The target is a DUF2334 domain-containing protein from Actinomycetota.

Target sequence: MTTVAADRVAVTLHDITPSSFGRIALVRDWLDDLGVERATLLVVPASDLHPLQDHSEPLVAWLEERRARGDVIAQQGLRNRCDRRPSRLGRARGGMLGIDPAAEFAYLSPSETSRAVEAGWRILRLAGLEPSGFVAPGYAYTQALHAVLSRRFAWWAGSQRLYGPGSPADGTPLAAPVELGARPAHRCGLLNALRRHRSEPQAGELLRLDLRTGGLDARRDVVAVEQLLGVRHRTAVTLDELELSARPSAA

Starting nanobody, numbered sequentially along the chain: QVQLQESGGGLEQAGDSLRLSCAASGLISSRSAMGWFRQAPGKEREFVAYINWRRGYTYYTNSVKGRFTISRDNAKNTVYLQMNSLKPEDTAVYYCARREKNRFGFFSDSYLYWGQGTQVTVSS

Folding the sequences together gives this model.
């Protein structure tokens, strides 16, 4: 039974913090019931003023239990918010100002980028979690961030690319995720995924499902996810398990 | 068969505290969850609080966060809702419920087993 080339699902839980933990644990319990045996858990290392260890004992214990059961831990940014006030030059360059979480790294120098990534990594390591991968808030990468990540992590994921130290500079193609909770527009992606589900499956198809804190508040989104995951068997995989291969090179 | 029986409701003044209990008379799976819902007159039944049975992880609706605490006693098959700093808008029938497998726990139709409800009335 384990030799059949089956469709795959990569479920990624974003925005894991001490404050989001109760909701995330509920979502993860629900995913277990739906047969999602393995998932990627994105932990925000410094969402609060204190390290994870000081006020996060139930979260750390839960993460250790999930890892033991097959989930994997990855680092999500550092604070999941932009703390840097844009400089005059930064405002002119970016057009985006202030508090967008996706701008966490946008205005950092290379040394500031390295410091932020390393600080987050040390926080997670001190908690015993040792992340193998990284995801930038909003999938927003800079050249400096790519360079720093190549020295620390086995992988880091964009919205449509998977990167790693041994892959080409642009990474390898990755299916775009169905995102729940990111913005009001996520419903179109969910409905499109349901329509594709009604087609004949293609061997080895990957469904990516990103769940954020604000997702699943609408009953019809929950039902749609249950239909998507419950109608056809998919092998649950983590982002660690995705192959960083040069597909297809110029041939 | 699971049967749920709430107790502890009553009339309180604003600012007071009240503790609700819900005794279950059947097996509660270690992967199961319990919730409290409430229904005010003329309103839809709304989610209040959730607790994972095995590890005690909790979640609360925003209007009660910081004031209400859900807990459980696995040995007694009982879940509790400690309600502090009561407000008149907390007036409702409170229901204990057990989550149905494969259903997300924020919606009342995801729960298979319900108690009879206990009235909480908070006067100003």

All structures and effects on binding described here were computed, and none was measured.

The first mutant carried N102→G and F104→L in the binder's CDR3. N102 had rested against target D33, and F104 against a hydrophobic patch formed by target L26, V27, W30, L216 and V222. Predicted binding improved, and this mutant became the parent sequence. L104 covered the same patch, G102 made a backbone hydrogen bond to D33, and binder Y59 gained a hydrogen bond to target R23. Glycine may have let the loop approach D33 more favorably, though the two replacements could not be judged separately.

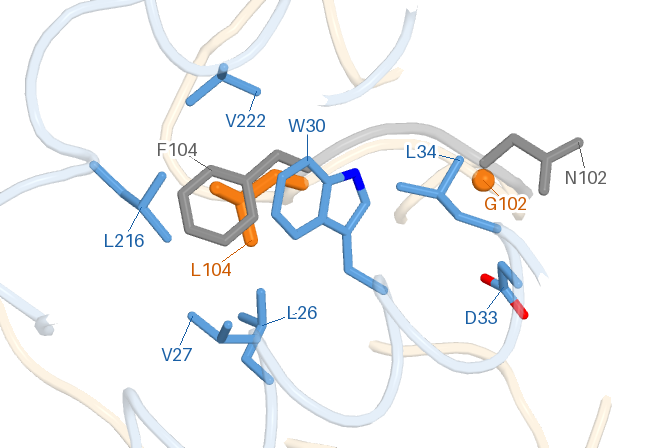
F104→L and N102→G near target L26, W30, D33 and V222, with old side chains gray, new ones orange and target residues blue. In every panel, a dashed line is a polar contact in that particular model; the text counts only contacts that most of the models share.

K101→R, G105→S and F106→G came next, also in CDR3. K101 had touched target D33, G105 had grazed L26, and F106 had lain against R23, L26 and V27. Predicted binding was greatly reduced. R101 stayed against D33 and S105 met L26, but G106 scarcely reached R23, and binder Y59 lost its hydrogen bond. Removing the hydrophobic side chain at 106 was a likely cost.

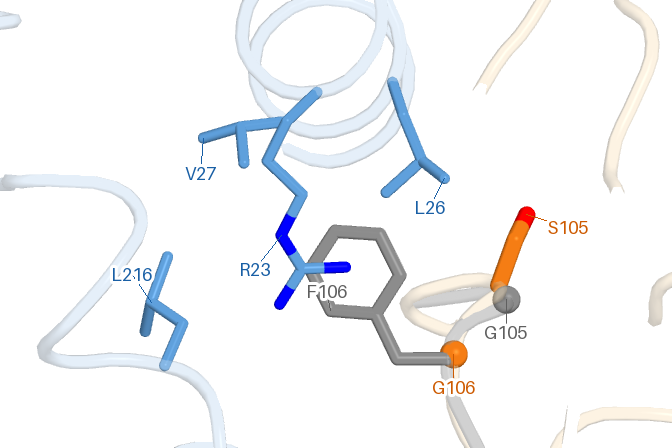
F106→G and G105→S beside target R23, L26 and V27.

In CDR2, Y50→W, R55→E and Y59→V were combined. Y50 had contacted target L26, R55 had formed a salt bridge with E65, and Y59 had lain over G22 and R23, hydrogen-bonding to the latter. The result was a large reduction in predicted binding. E55 paired with target R69 but faced the like charge of E65, and V59 kept only G22. W50 touched L26 and D29, while binder N52 lost its hydrogen bond to D29. Any of these disruptions could have contributed.

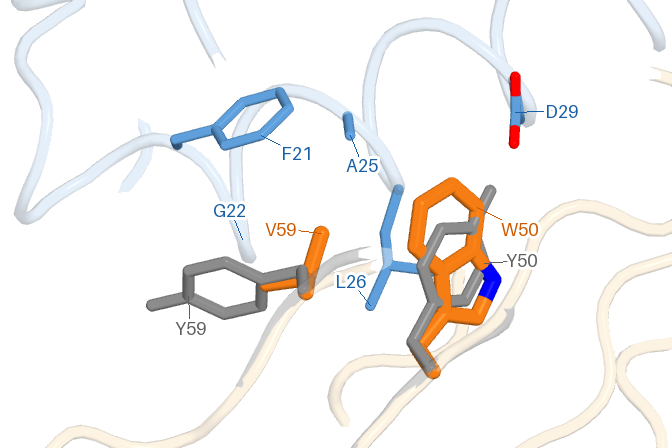
Y59→V and Y50→W near target G22, L26 and D29, with the old binder laid onto the new pose.

Another CDR2 mutant paired Y57→F with T58→S. Y57 had sat against target F21, A25 and W62, while T58 only brushed G22. Predicted binding was reduced. F57 kept F21 and W62 but exchanged A25 for P58, and S58 remained peripheral. The tyrosine hydroxyl may have helped to position the ring.

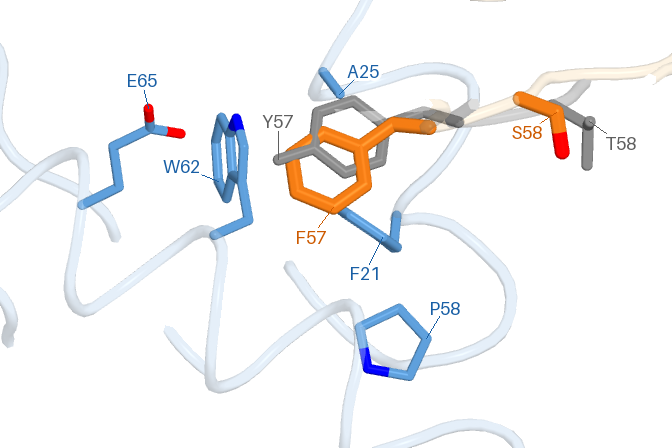
Y57→F and T58→S with target F21, A25, P58 and W62.

Y57→F was then tried with T58→F, starting from the same contacts. This also reduced predicted binding. F57 left target F21 and W62 and lay against A25 and D29, while F58 found no stable partner. Binder R55 switched from target E65 to D29 and D32, near the like charge of R66, and Y59 lost its hydrogen bond. The shared loss of tyrosine was a plausible cause in both mutants.

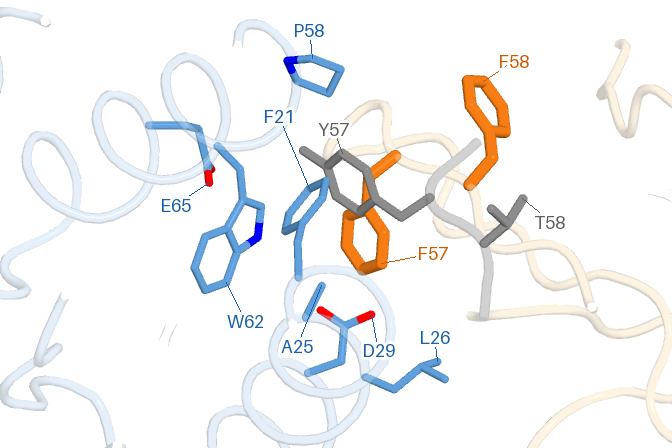
Y57→F and T58→F among target F21, A25, D29 and W62.

R103→W and F107→V altered CDR3, where R103 had been close to the like charge of target R219 and F107 had covered D217, A218, R219 and V222. Predicted binding was sharply reduced. The complex could not be modelled reliably, so contacts offered no explanation, although valine would be expected to cover less surface than phenylalanine.

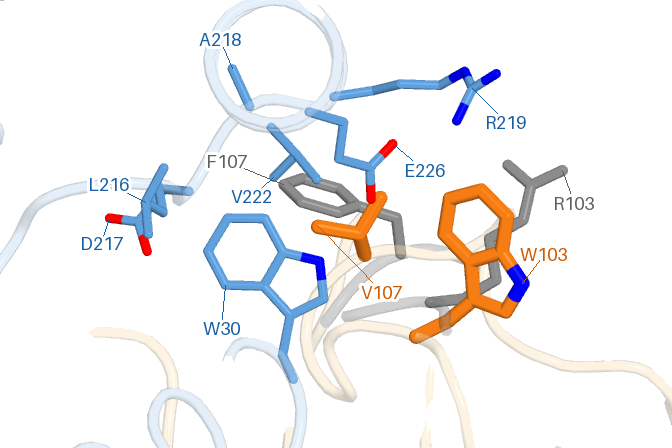
F107→V and R103→W near target A218, R219 and V222.

N52→E in CDR2 was combined with G102→Y in CDR3. N52 had hydrogen-bonded to target D29, and the G102 backbone to D33. A steep reduction in predicted binding followed. E52 put a negative charge beside D29, and Y102 touched D33 without the backbone bond. Charge repulsion and the loss of both hydrogen bonds probably contributed.

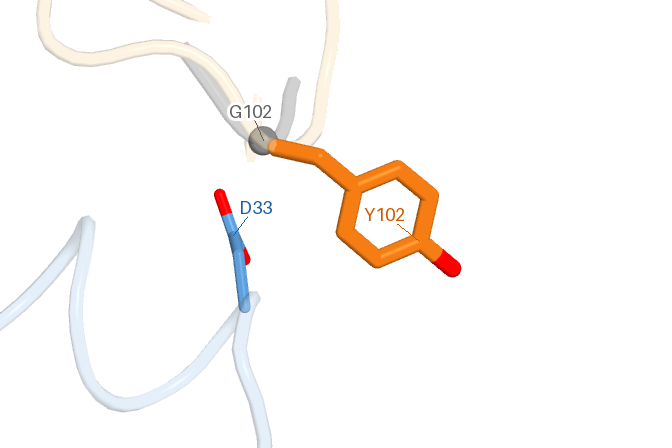
G102→Y beside target D33.

The next replacements were T58→I, at the slight contact with target G22, and L104→A, in the hydrophobic patch. They reduced predicted binding. I58 remained marginal. A104 kept only W30 from the patch and made a backbone hydrogen bond to target E226, while binder D109 lost contact with target R219. Alanine was probably too small to cover the patch.

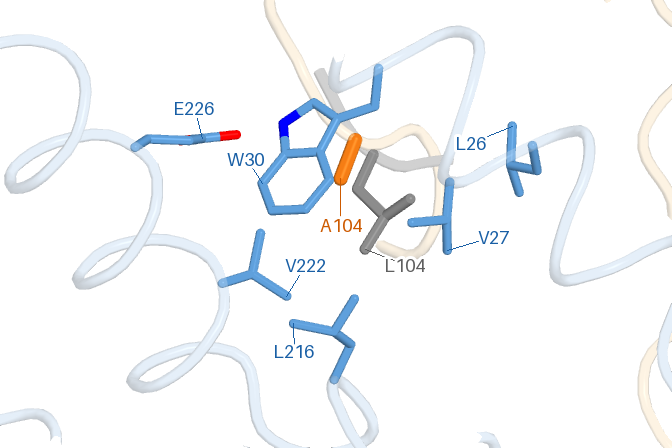
L104→A against target L26, V27, W30, L216, V222 and E226.

R31→A in CDR1 accompanied G102→D and R103→L. R31 had formed a salt bridge with target D33 while lying near R69, G102 had bonded to D33, and R103 had been near R219. Predicted binding was heavily reduced, and the model gave no dependable binding position. Removing positive charge and adding an aspartate near D33 would plausibly disfavor this acidic site.

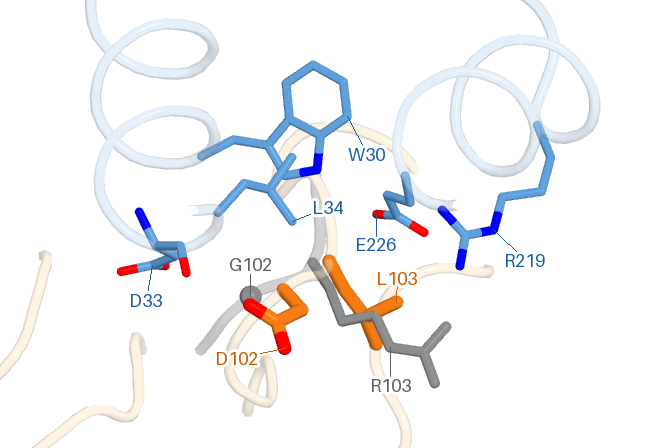
G102→D and R103→L near target W30, D33 and R219.

N52→P, R103→E and L104→V changed the residues facing target D29, R219 and the hydrophobic patch, respectively. Predicted binding was greatly reduced, with the binder's placement too uncertain for contacts to be read. Proline cannot donate asparagine's hydrogen bond, and valine has less reach than leucine, so either might have outweighed any attraction between E103 and R219.

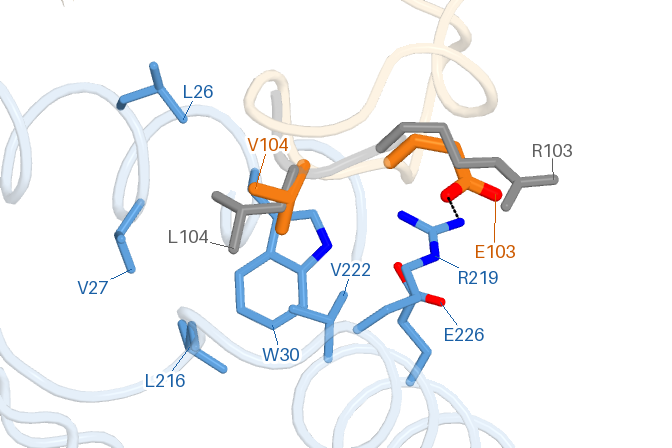
L104→V and R103→E near target L26, W30, R219 and V222.

L104→F was paired with F106→I. L104 had occupied the hydrophobic patch, and F106 had touched target R23, L26 and V27. Predicted binding improved, making this the parent sequence. The restored F104 met the same residues as leucine, while I106 touched only L26. The contacts did not explain the gain, but a larger ring at 104 may have fitted better beside a smaller hydrophobic neighbor.

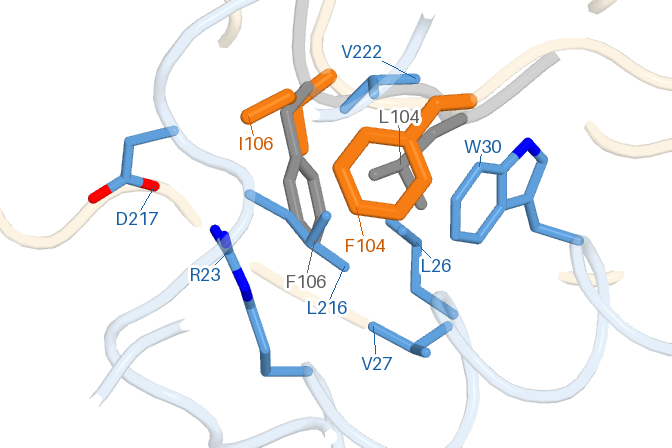
L104→F and F106→I with target R23, L26, V27, W30 and V222.

T58→S was then combined with R99→K and K101→R in CDR3. T58 had skimmed target G22, R99 had formed a salt bridge with D33, and K101 had simply rested against D33. With predicted binding improved, this mutant became the parent sequence. K99 kept the salt bridge, R101 added its own, and S58 stayed peripheral. The extra charge pairing was the likeliest benefit, though R101 had only touched D33 in the earlier mutant with G106.

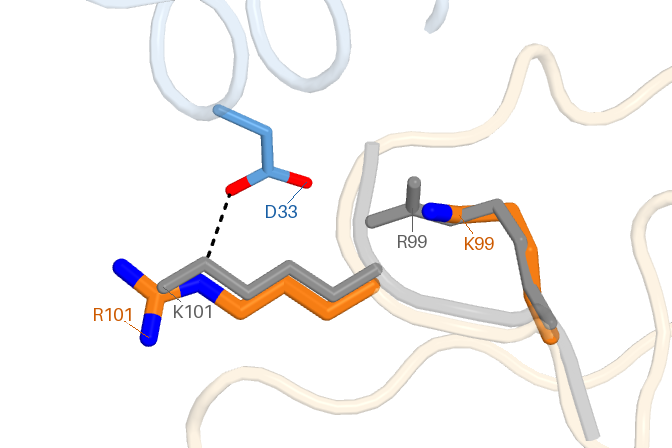
R99→K and K101→R around target D33.

Y57→F was next paired with F104→L. In this parent sequence, Y57 hydrogen-bonded to target E65 as well as touching F21, A25 and W62, and F104 spanned the hydrophobic patch. Predicted binding was reduced. F57 lost E65 and A25, and L104 no longer reached L216, although binder R103 gained a salt bridge with target E226. Leucine had been part of an earlier improvement, so the missing hydroxyl or the changed CDR3 surroundings may have mattered.

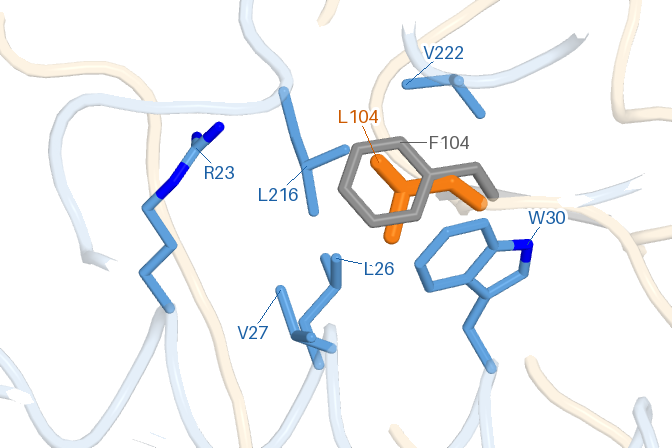
F104→L among target L26, V27, W30, L216 and V222.

Y57→F with F104→I altered the same contacts. Here the reduction in predicted binding was large. F57 kept only target W62, and I104 missed both V27 and L216, while binder R103 again paired with target E226. This mutant differed from the previous one only at 104, which suggested that isoleucine, branched close to the backbone, fitted the patch less well than leucine.

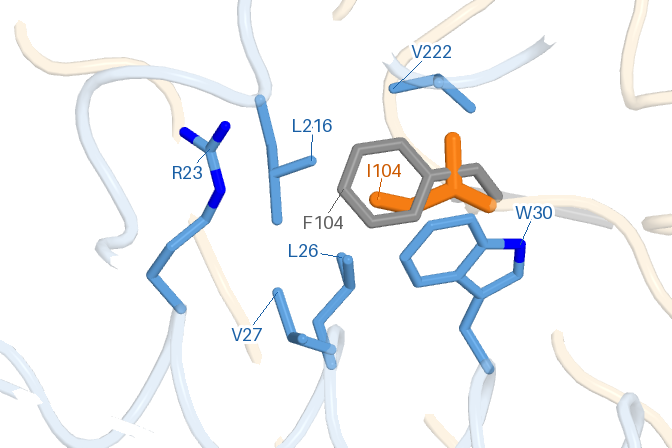
F104→I among target L26, V27, W30, L216 and V222.

N52→T and G102→K revisited the residues that hydrogen-bonded to target D29 and D33. Predicted binding was reduced. K102 kept the backbone bond and lay against D33 without forming a salt bridge. T52 hardly reached D29, and binder I106 lost target L26. The lost D29 bond was a likely cost, consistent with the other replacements at 52.

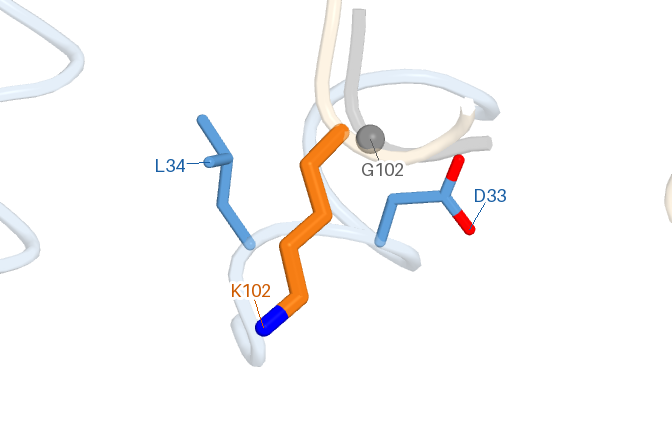
G102→K beside target D33 and L34.

Y50→D and I106→T changed two residues that touched target L26, with Y50 also hydrogen-bonding to D29. Predicted binding was greatly reduced. Neither new residue held a steady contact, and the binder shifted. Its N52, R55 and Y57 lost their links to target D29, E65 and W62, respectively, while its R31 formed salt bridges with D32 and D33. Small polar side chains probably covered L26 poorly, and D29 may have repelled the aspartate.

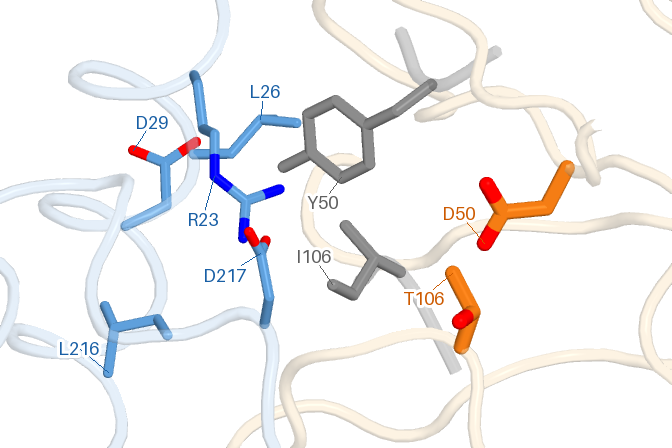
I106→T and Y50→D near target R23, L26 and D29.

S58→T, K99→Y and I106→T were made together. S58 had grazed target G22, K99 had paired with D33, and I106 had touched L26. This brought a large reduction in predicted binding. The binder adopted a different pose, with T58 loosely near target E65 and R69, Y99 against F21 and G22, and T106 against D217, A218 and R219. Losing both a salt bridge and a hydrophobic contact may have destabilized the original arrangement.

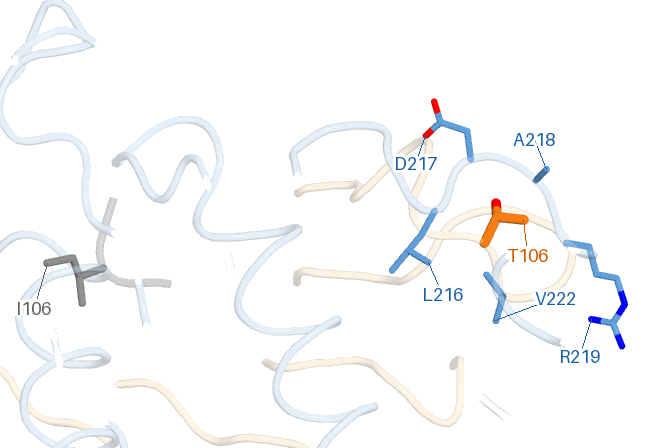
I106→T near target D217, A218 and R219, with the old binder laid onto the new pose.

The best design was the parent sequence established by T58→S, R99→K and K101→R. It also retained N102→G and F106→I, with 104 back to phenylalanine. Its interface was modelled with confidence, and predicted binding was greatly improved over the start.

Final sequence: QVQLQESGGGLEQAGDSLRLSCAASGLISSRSAMGWFRQAPGKEREFVAYINWRRGYSYYTNSVKGRFTISRDNAKNTVYLQMNSLKPEDTAVYYCARKERGRFGIFSDSYLYWGQGTQVTVSS

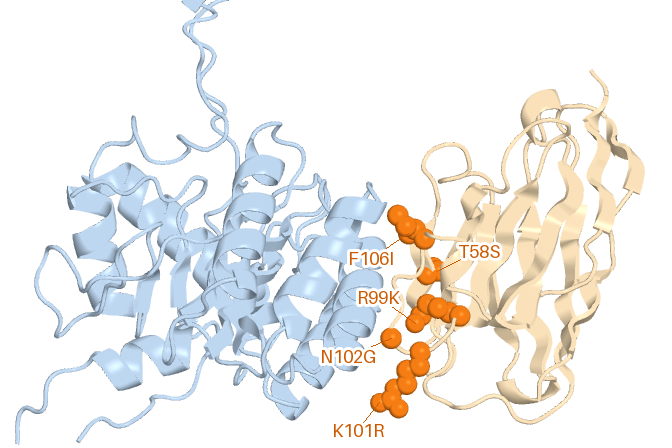
The final complex, with the target pale blue, the binder pale orange and side chains that differ from the start as orange spheres.

Overall, the predictions favored a binder that covered the target's mostly helical hydrophobic patch and matched the acidic residues nearby. Position 104 needed a large hydrophobic side chain against target L26, V27, W30, L216 and V222, with phenylalanine in the best design and leucine tolerated. Beside it, the preferred arrangement had I106 against target L26, F107 against R219 and V222, and D109 paired with R219. Target D33 was best served by positive charges at binder 99 and 101 and the backbone of G102.

In CDR2, the predictions favored Y50 and N52 hydrogen-bonding to target D29, and R54 and R55 pairing with E65. Y57 lay against target F21, A25 and W62 and bonded to E65, while Y59 bonded to R23. Position 58 made little contact.

The features to avoid, according to the predictions, were acidic residues facing target D29, D33 or E65, small or beta-branched residues at binder 104, glycine or threonine at 106, and loss of the Y57 hydroxyl. Both mutants lacking F107 or R31, and all those lacking R103, also fared poorly, despite the nearness of R103 to target R219. Because every mutant combined replacements, most of these single-position preferences remained inferences.